# Side-chain choices in a minibinder for malonyl-ACP O-methyltransferase

The target was malonyl-[acyl-carrier protein] O-methyltransferase from Priestia megaterium, an enzyme of biotin synthesis.

Target sequence: MINKQLLKKRFNNHAKTYDAYADVQKSMAHQLINQLSTNFFNQEIAILEIGCGTGYLTQLLCKKFPKAAITAVDLSSGMIELAKKKVTEDRVSLICGDIEELSIERQYDLIISNATFQWFNSLHTTIKKLYKQLKPAGSLLFSTFGNGTFQELHSCYSHAKQKLGLFSNSSPGQSFFSLEELSQICEQALVPLREHPFKLSKMEKLEVQYFPTVQAFFTSIKKIGASNSNEESYCQRPSFFRQLINLYENNHRDENGVKVTYHCLMFNITKTNQ

The starting binder was a 74-residue minibinder: MAREEFKELKKNADDYTFKEIYEKAKEIVDKYIDSGSLDKDKAELKLDDYLYYGGFYVEDFLDELIEEAKKNEK

Folding the sequences together gives this model.
Amino acid sequence: MINKQLLKKRFNNHAKTYDAYADVQKSMAHQLINQLSTNFFNQEIAILEIGCGTGYLTQLLCKKFPKAAITAVDLSSGMIELAKKKVTEDRVSLICGDIEELSIERQYDLIISNATFQWFNSLHTTIKKLYKQLKPAGSLLFSTFGNGTFQELHSCYSHAKQKLGLFSNSSPGQSFFSLEELSQICEQALVPLREHPFKLSKMEKLEVQYFPTVQAFFTSIKKIGASNSNEESYCQRPSFFRQLINLYENNHRDENGVKVTYHCLMFNITKTNQ
Amino acid sequence: MAREEFKELKKNADDYTFKEIYEKAKEIVDKYIDSGSLDKDKAELKLDDYLYYGGFYVEDFLDELIEEAKKNEK
């Protein structure tokens, strides 16, 4: 269970540094935009954006859909304040709130979310709610991180435990769903809604980033406010993590630096008429 | 001084688990926060960051507490 008050506090504290460190999130935002049809270019469609952050994807939506009415929601008041400075168009409504708890009665042609669903505590319930808020032929399009994210770190963590004779089942950081696990959650939420048939498409991609050092990689995670450690790593000593860093530097460095893999998932769920 | 206690904790950090380091850092924060020697909101945020980021950031965590204590001296 994710503590929403602490999540809000971390994003608020790091909102000003987010854009400087969120390169993969920006890449994911462009991938979402590229999946959108130009058929709605001059139409007055209604868009709900979930987890708008500093408004990066919001600006892309404004550019792609000049006549759209956009409602953008983020849990973090600090993010919303920065978004208000970046996005000034009257057709954009910025709301600070928790989408899992908010009651929004409007229907939408498009519900879109970038790198946000990994933070939900009630993912099944939230997907069901959002699907019900789609107009006929409307789409729920979202991206999130999958279970291959930080695979180098997970490998080095396992190796460090083995080398030190520690045989716990601990893993570093937040757990993410596989493509198939997340697909099954969507199916389980939506199949019982027989009056609202849907089409689901999904894709995955490994994105590689390079950092000068392992410490720079760790700093990047902190500077976007995006982490949730497990209790097992909490019981380790500093010498364990120095060993981890050494293994990472030795095994996953090349001419471009320290290699970091992000597993990017994208889902498109369309409410069909039939 | 809070800065010197955080420095001593850092010097001896390898004697402790990250849970123990968190507990000791919290004791130092609690000791000095009412006197104004530490900014309450910033120090508690650093403690919360450490709790949720785990041991990956131990050197950064203690250095940030030392720097925060330094800013409030005088």
């Amino acid at each position: 269970m994710i503590n929403k008050q602490l999540l809000k506090k971390r994003f608020n504290n790091h909102a000003k540094t987010y854009d400087a460190y969120a390169d993969v999130q920006k890449s994911m935002a462009h991938q979402l935009i590229n999946q959108l049809s130009t058929n709605f270019f001059n139409q007055e469609i209604a868009i709900l954006e979930i987890g708008c952050g500093t408004g990066y994807l919001t600006q892309l939506l404004c550019k792609k859909f000049p006549k759209a009415a956009i409602t953008a929601v983020d849990l973090s008041s600090g993010m919303i304040e920065l978004a208000k400075k970046k996005v000034t168009e009257d057709r954009v409504s910025l709301i600070c709130g928790d989408i899992e708890e908010l009651s929004i009665e409007r229907q939408y042609d498009l519900i879109i979310s970038n790198a946000t669903f990994q933070w939900f505590n009630s993912l099944h319930t939230t997907i069901k709610k959002l699907y019900k808020q789609l107009k006929p032929a409307g789409s729920l399009l979202f991206s999130t991180f999958g279970n291959g994210t930080f695979q180098e770190l997970h490998s080095c963590y396992s190796h460090a435990k083995q080398k030190l004779g520690l045989f716990s089942n601990s893993s570093p950081g937040q757990s993410f769903f596989s493509l198939e696990e997340l697909s099954q959650i969507c199916e389980q939420a939506l199949v019982p809604l027989r009056e609202h048939p849907f089409k689901l498409s999904k894709m995955e991609k490994l994105e590689v980033q390079y950092f000068p050092t392992v410490q720079a990689f760790f700093t990047s995670i902190k500077k976007i406010g995006a982490s949730n450690s497990n209790e097992e790593s909490y019981c380790q000593r500093p010498s364990f993590f120095r060993q981890l860093i050494n293994l990472y530097e030795n095994n996953h460095r090349d001419e471009n630096g320290v290699k970091v893999t992000y597993h990017c998932l994208m889902f498109n769920i369309t409410k069909t008429n039939q | 001084m809070a800065r010197e206690e955080f420095k001593e904790l850092k010097k001896n950090a390898d004697d402790y688990t990250f849970k123990e380091i968190y507990e000791k850092a919290k004791e130092i924060v609690d000791k000095y926060i009412d006197s104004g020697s530490l900014d309450k909101d910033k120090a508690e945020l650093k403690l919360d960051d450490y709790l949720y980021y785990g041991g990956f950031y131990v050197e950064d965590f203690l250095d940030e507490l030392i720097e925060e204590a330094k800013k409030n001296e005088k």

The site was mostly helical. It included a polar stretch of the target (K9, R10, N13, H14), a hydrophobic patch (L153, Y157, P172, F218, F241, L244), and the segment from K222 to R242, which mixed loops and helices. All structures and binding effects here were computed; none of these binders was made or tested. A script chose the swaps, building each variant on the current lead, the best design up to that point.

## 1. L45I + Y52A + Y53L + E59F

Against the starting binder, this variant was expected to enhance affinity. In binder helix 4, E59 had only grazed the target's R242, whereas F59 lay against P238, F241, R242 and I245. In helix 3, A52 traded contact with the target's L6 for R10 and kept a backbone hydrogen bond to S229. L53 met I221 and K222 instead of K222 and S227, and I45 still touched N13.

Elsewhere, binder D49 gained a hydrogen bond to H14, while Y57 let go of F218 and V58 of P238. Covering nonpolar surface with F59 was a plausible source of the gain, although no swap was isolated. All four were carried forward in the new lead.

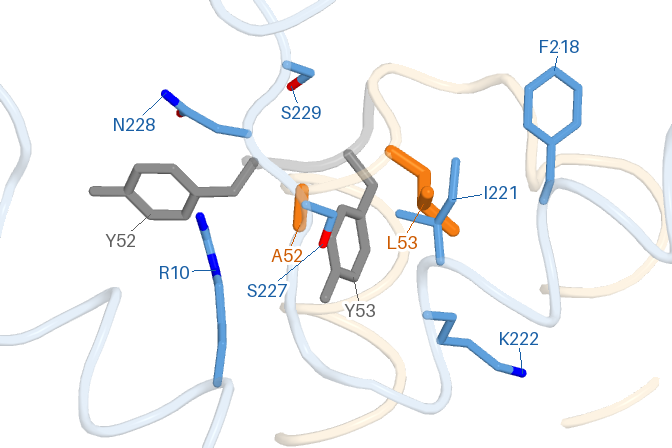
Y52A and Y53L near target R10, I221, K222, S227 and S229, with old side chains in gray, new ones in orange and target residues in blue. Dashes in these pictures mark polar contacts in a single prediction; the text goes by what most predictions agree on, which may be fewer bonds.

## 2. F18I + A43S + F56L + K71E

The combination was computed to be strongly unfavorable, and the binder could not be placed reliably on the target. In the lead, F18 of helix 2 had rested on the target's Y234, and F56 of helix 4 had occupied the hydrophobic patch. Binder A43 and K71 had no lasting contact with the target. With no dependable model, the loss could not be assigned to any one swap.

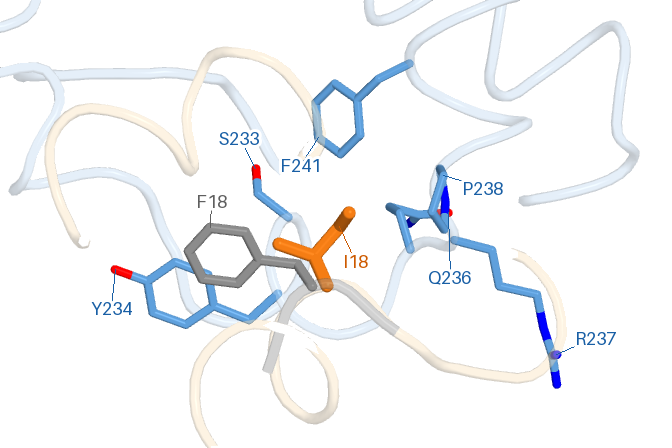
F18I beside target Y234, Q236, P238 and F241.

## 3. D14Y + I45N + L51F + E64W

These swaps were expected to reduce affinity. Y14, in binder helix 1, lay against the target's P238, S239 and R242, but gave up the aspartate's salt bridge to R242. W64 lost the glutamate's salt bridge to K222 and found no stable partner. N45 hydrogen-bonded to N13, and F51 stayed against Y234. Removing acidic partners from a basic surface may have cost more than the new contacts returned.

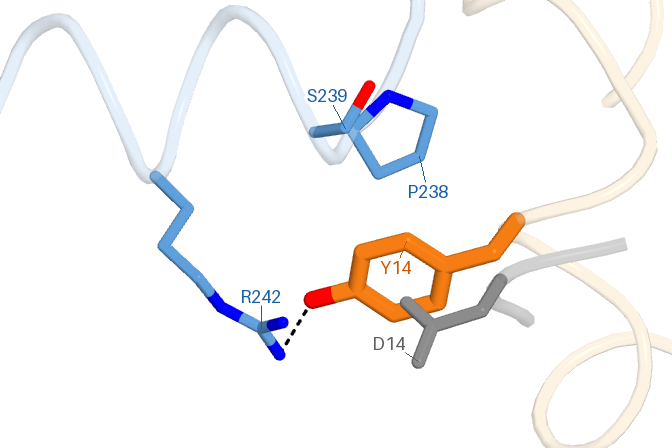
D14Y with target P238, S239 and R242.

## 4. F56L

On its own, this swap was computed to be about neutral, and the lead was kept. Binder F56 had reached the target's Y157, P172, F218, F241 and L244, while the smaller leucine retained only F218. The contacts did not explain why so much could be lost at so little cost. F56L alone was thus insufficient to account for variant 2.

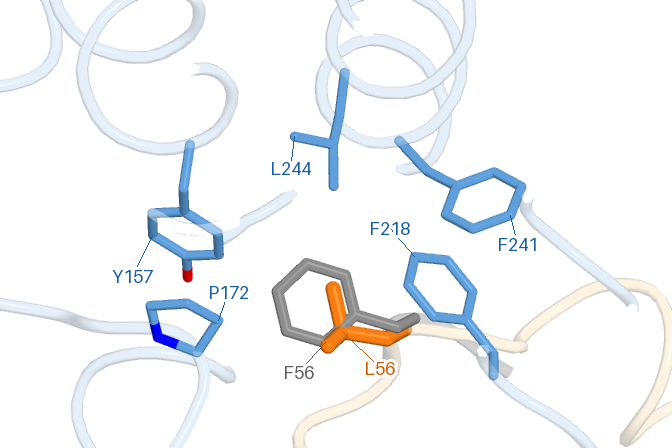
F56L among target Y157, P172, F218, F241 and L244.

## 5. F18D + I45K + L53Y + F59D

Affinity was expected to fall sharply with this set. Binder D59 formed a salt bridge with the target's R242 but abandoned P238, F241 and I245. D18 sat against Y234 and F241 and hydrogen-bonded to the backbone of C235. Y53 added hydrogen bonds to the backbone of K222 and A226, and K45 remained on N13.

Charged groups shed water reluctantly, so placing aspartates against largely nonpolar surface may have outweighed the new polar bonds.

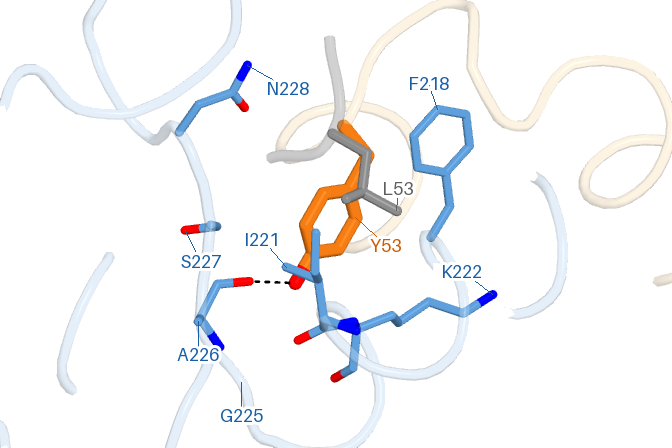
L53Y beside target I221, K222, A226 and S227.

## 6. D14I + D15T + F18M + L53I

This variant was computed to be highly unfavorable, and no trustworthy complex emerged. In the lead, binder D14 had paired with the target's R242, and D15 had made a backbone hydrogen bond to R237. Removing both acids beside these arginines was one possible cause, but the hydrophobic replacements at 18 and 53 could not be excluded.

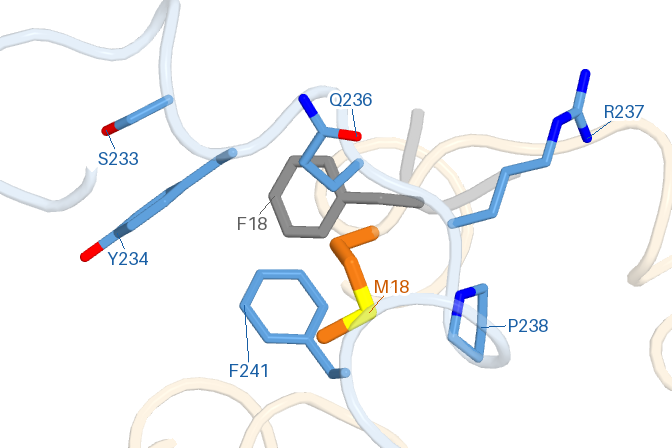
F18M near target Y234, Q236, P238 and F241.

## 7. F18K + I45N + F56Q + V58A

A large reduction in affinity was expected here, and the binding mode was left uncertain. The binder's F18, against the target's Y234, became a charged residue, and F56, in the hydrophobic patch, became a polar one. Stripping nonpolar surface from both places probably hurt, though N45 and A58 may also have contributed.

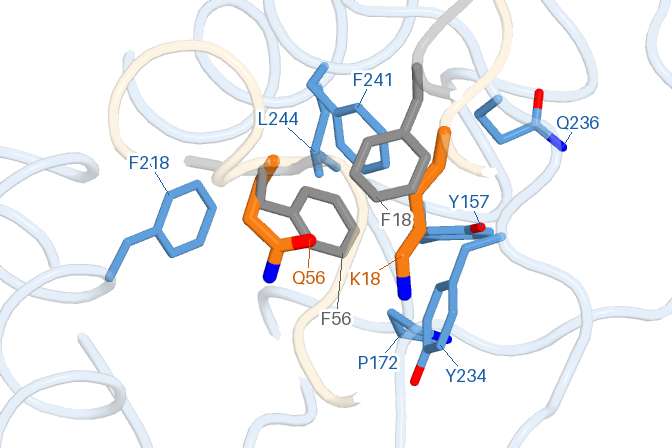
F18K and F56Q with target Y157, F218, Y234, F241 and L244.

## 8. A52T

The single swap was computed to be unfavorable. Like the alanine, binder T52 touched the target's R10 and bonded backbone to backbone with S229, and it added hydrogen bonds to S227 and S229. The contacts alone therefore did not explain the loss. Threonine is branched at its beta carbon and suits helices less well than alanine, which may have mattered in helix 3.

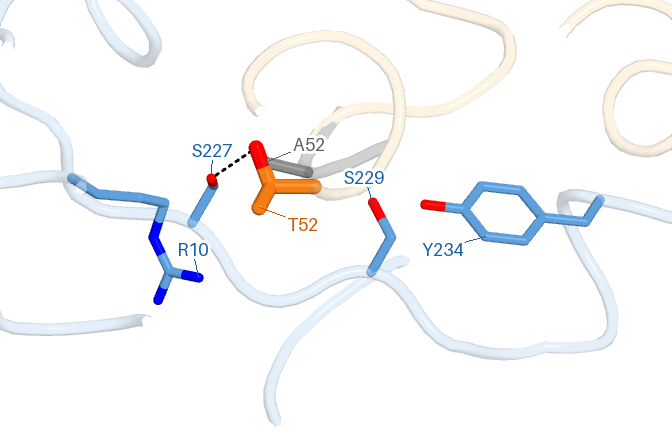
A52T with target R10, S227, S229 and Y234.

## 9. I45L + D49E + L53Y + F56I

Together, these swaps were expected to reduce affinity. Binder Y53 spread across the target's R10, K222 and G225 to S227, but left I221. I56 held only F218 and F241 of the hydrophobic patch. E49 kept the hydrogen bond to H14 while losing K222, and L45 touched K9 as well as N13. Since leucine had been tolerated at 56, reduced contact there was not a sufficient explanation, and the cause stayed unresolved.

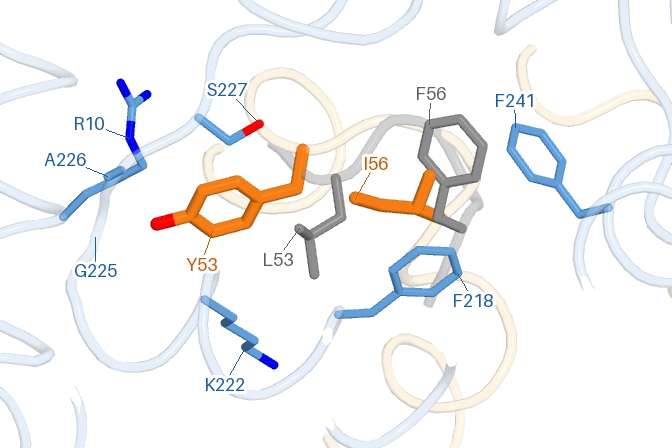
L53Y and F56I near target R10, F218, K222, S227 and F241.

## 10. L53N

Asparagine at this position was computed to be unfavorable. Binder L53 had lain against the target's I221 and K222, whereas N53 hydrogen-bonded to S227 and, through backbone, to S229. Binder F59 also lost touch with F241 and I245. The result suggested that nonpolar contact with the isoleucine and the lysine's hydrocarbon stem was worth more than bonds to the loop serines.

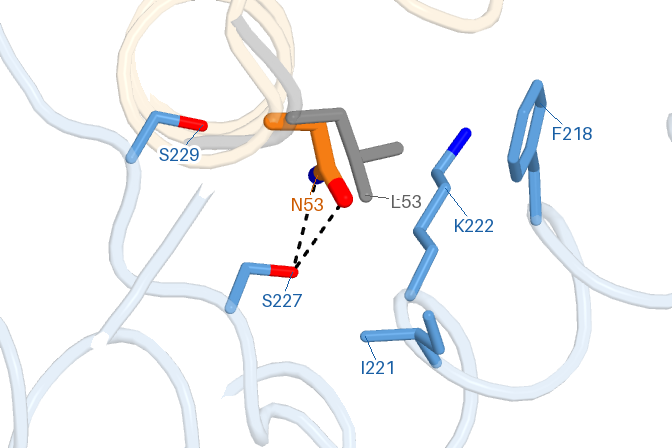
L53N among target I221, K222, S227 and S229.

## 11. Y16Q

This swap was expected to reduce affinity greatly, and no credible bound arrangement was found. Binder Y16, in the loop between helices 1 and 2, had only brushed the target's R237 and P238, so its target contacts offered little explanation. The ring may instead have supported the binder's own structure, positioning its interface neighbors.

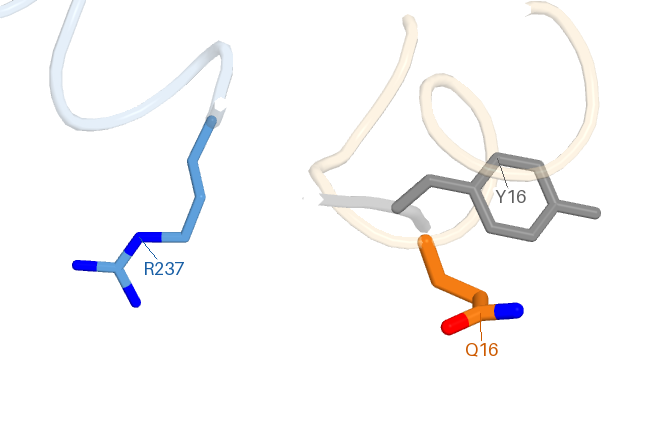
Y16Q next to target R237.

## 12. F18D + D48E + L53Y + Y57L

The computed effect was strongly unfavorable, with no reliable placement of the binder. In the lead, binder D48 had formed a salt bridge with the target's R10, and Y57 had hydrogen-bonded to K222. F18D and L53Y had also appeared together in variant 5, which cast suspicion on the pair without separating their effects.

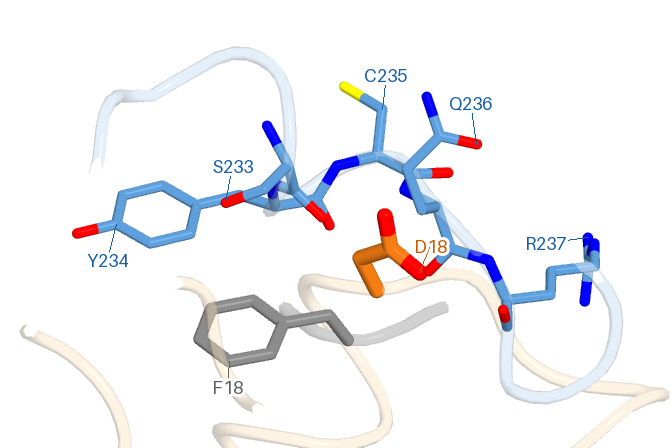
F18D near target Y234, C235 and Q236, with the variant laid onto the earlier design's pose.

## 13. T17Y + F18Y + I45H + A52Q

This set was computed to be very unfavorable, and its position on the target was unresolved. Binder T17 had touched the target's C235 and R237, and A52 had sat close to R10 and S229. Larger side chains at these backbone-level approaches might have crowded the interface, but that could not be confirmed.

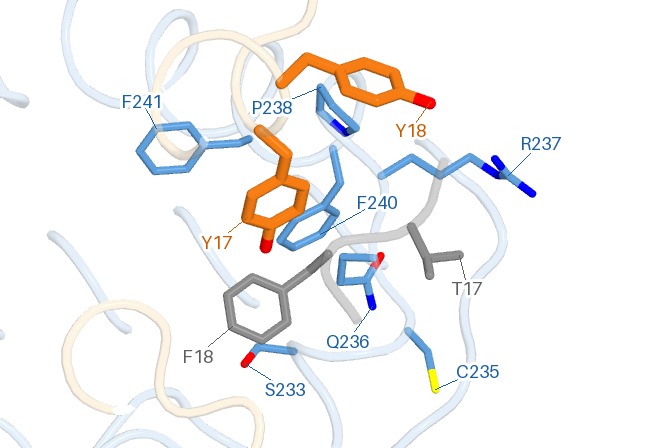
F18Y and T17Y near target C235, Q236, R237 and P238, with the variant laid onto the earlier design's pose.

## 14. F18I

Alone, this swap was expected to enhance affinity greatly, and it gave the new lead. Binder I18 kept the contact with the target's Y234 and the backbone hydrogen bond to Q236, and it also reached P238 and F241. Elsewhere, binder D48 gained K9 and T17 lost R237. The compact, branched side chain apparently fitted this nonpolar recess better than a flat ring.

F18I had also been part of variant 2. Since F56L alone was neutral, that loss probably arose from A43S, K71E or an interaction among the swaps. A poor combination had concealed a useful change.

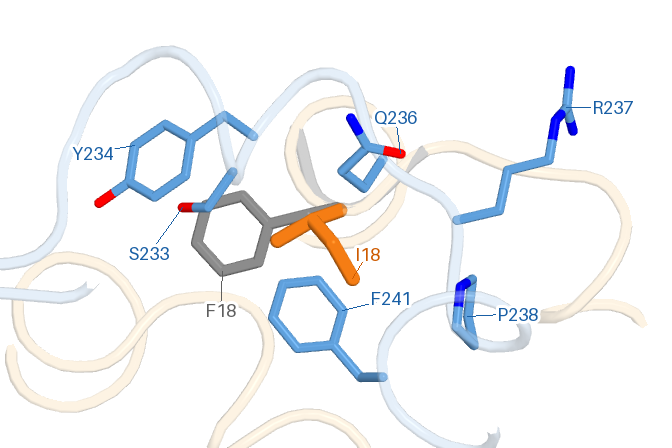
F18I with target Y234, Q236, P238 and F241.

## The final design

Variant 14 was the best overall, carrying F18I + L45I + Y52A + Y53L + E59F. It was expected to bind far better than the starting binder, and its interface was predicted with confidence.

Final sequence: MAREEFKELKKNADDYTIKEIYEKAKEIVDKYIDSGSLDKDKAEIKLDDYLALGGFYVFDFLDELIEEAKKNEK

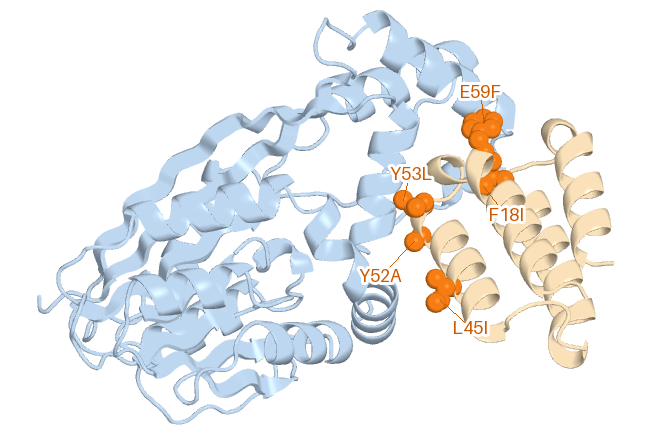
The final complex, with the target in pale blue, the binder in pale orange and side chains that differ from the start as orange spheres.

## What the predictions favored

The predictions favored a hydrophobic center, with isoleucine at binder position 18 against the target's Y234, P238 and F241, and leucine at 53 against I221 and K222. Phenylalanine at 56 filled the patch around F218, although leucine was tolerated. Phenylalanine at 59 covered P238, F241 and I245, but its benefit was seen only in combination.

Around this center, the best design kept acids facing the target's basic residues: D14 with R242, D48 with R10 and E64 with K222. It also retained D49 for the target's H14, and backbone hydrogen bonds from the region of binder residues 15 to 19 to the target's Y234, Q236 and R237.

The predictions favored keeping a small alanine at binder position 52 and tyrosine at 16. They argued against T52, N53 and Q16 and, less directly, against charges at 18, polar residues at 56 and 59, and removal of the peripheral acids. Extra hydrogen bonds alone were a poor guide to predicted affinity at this site.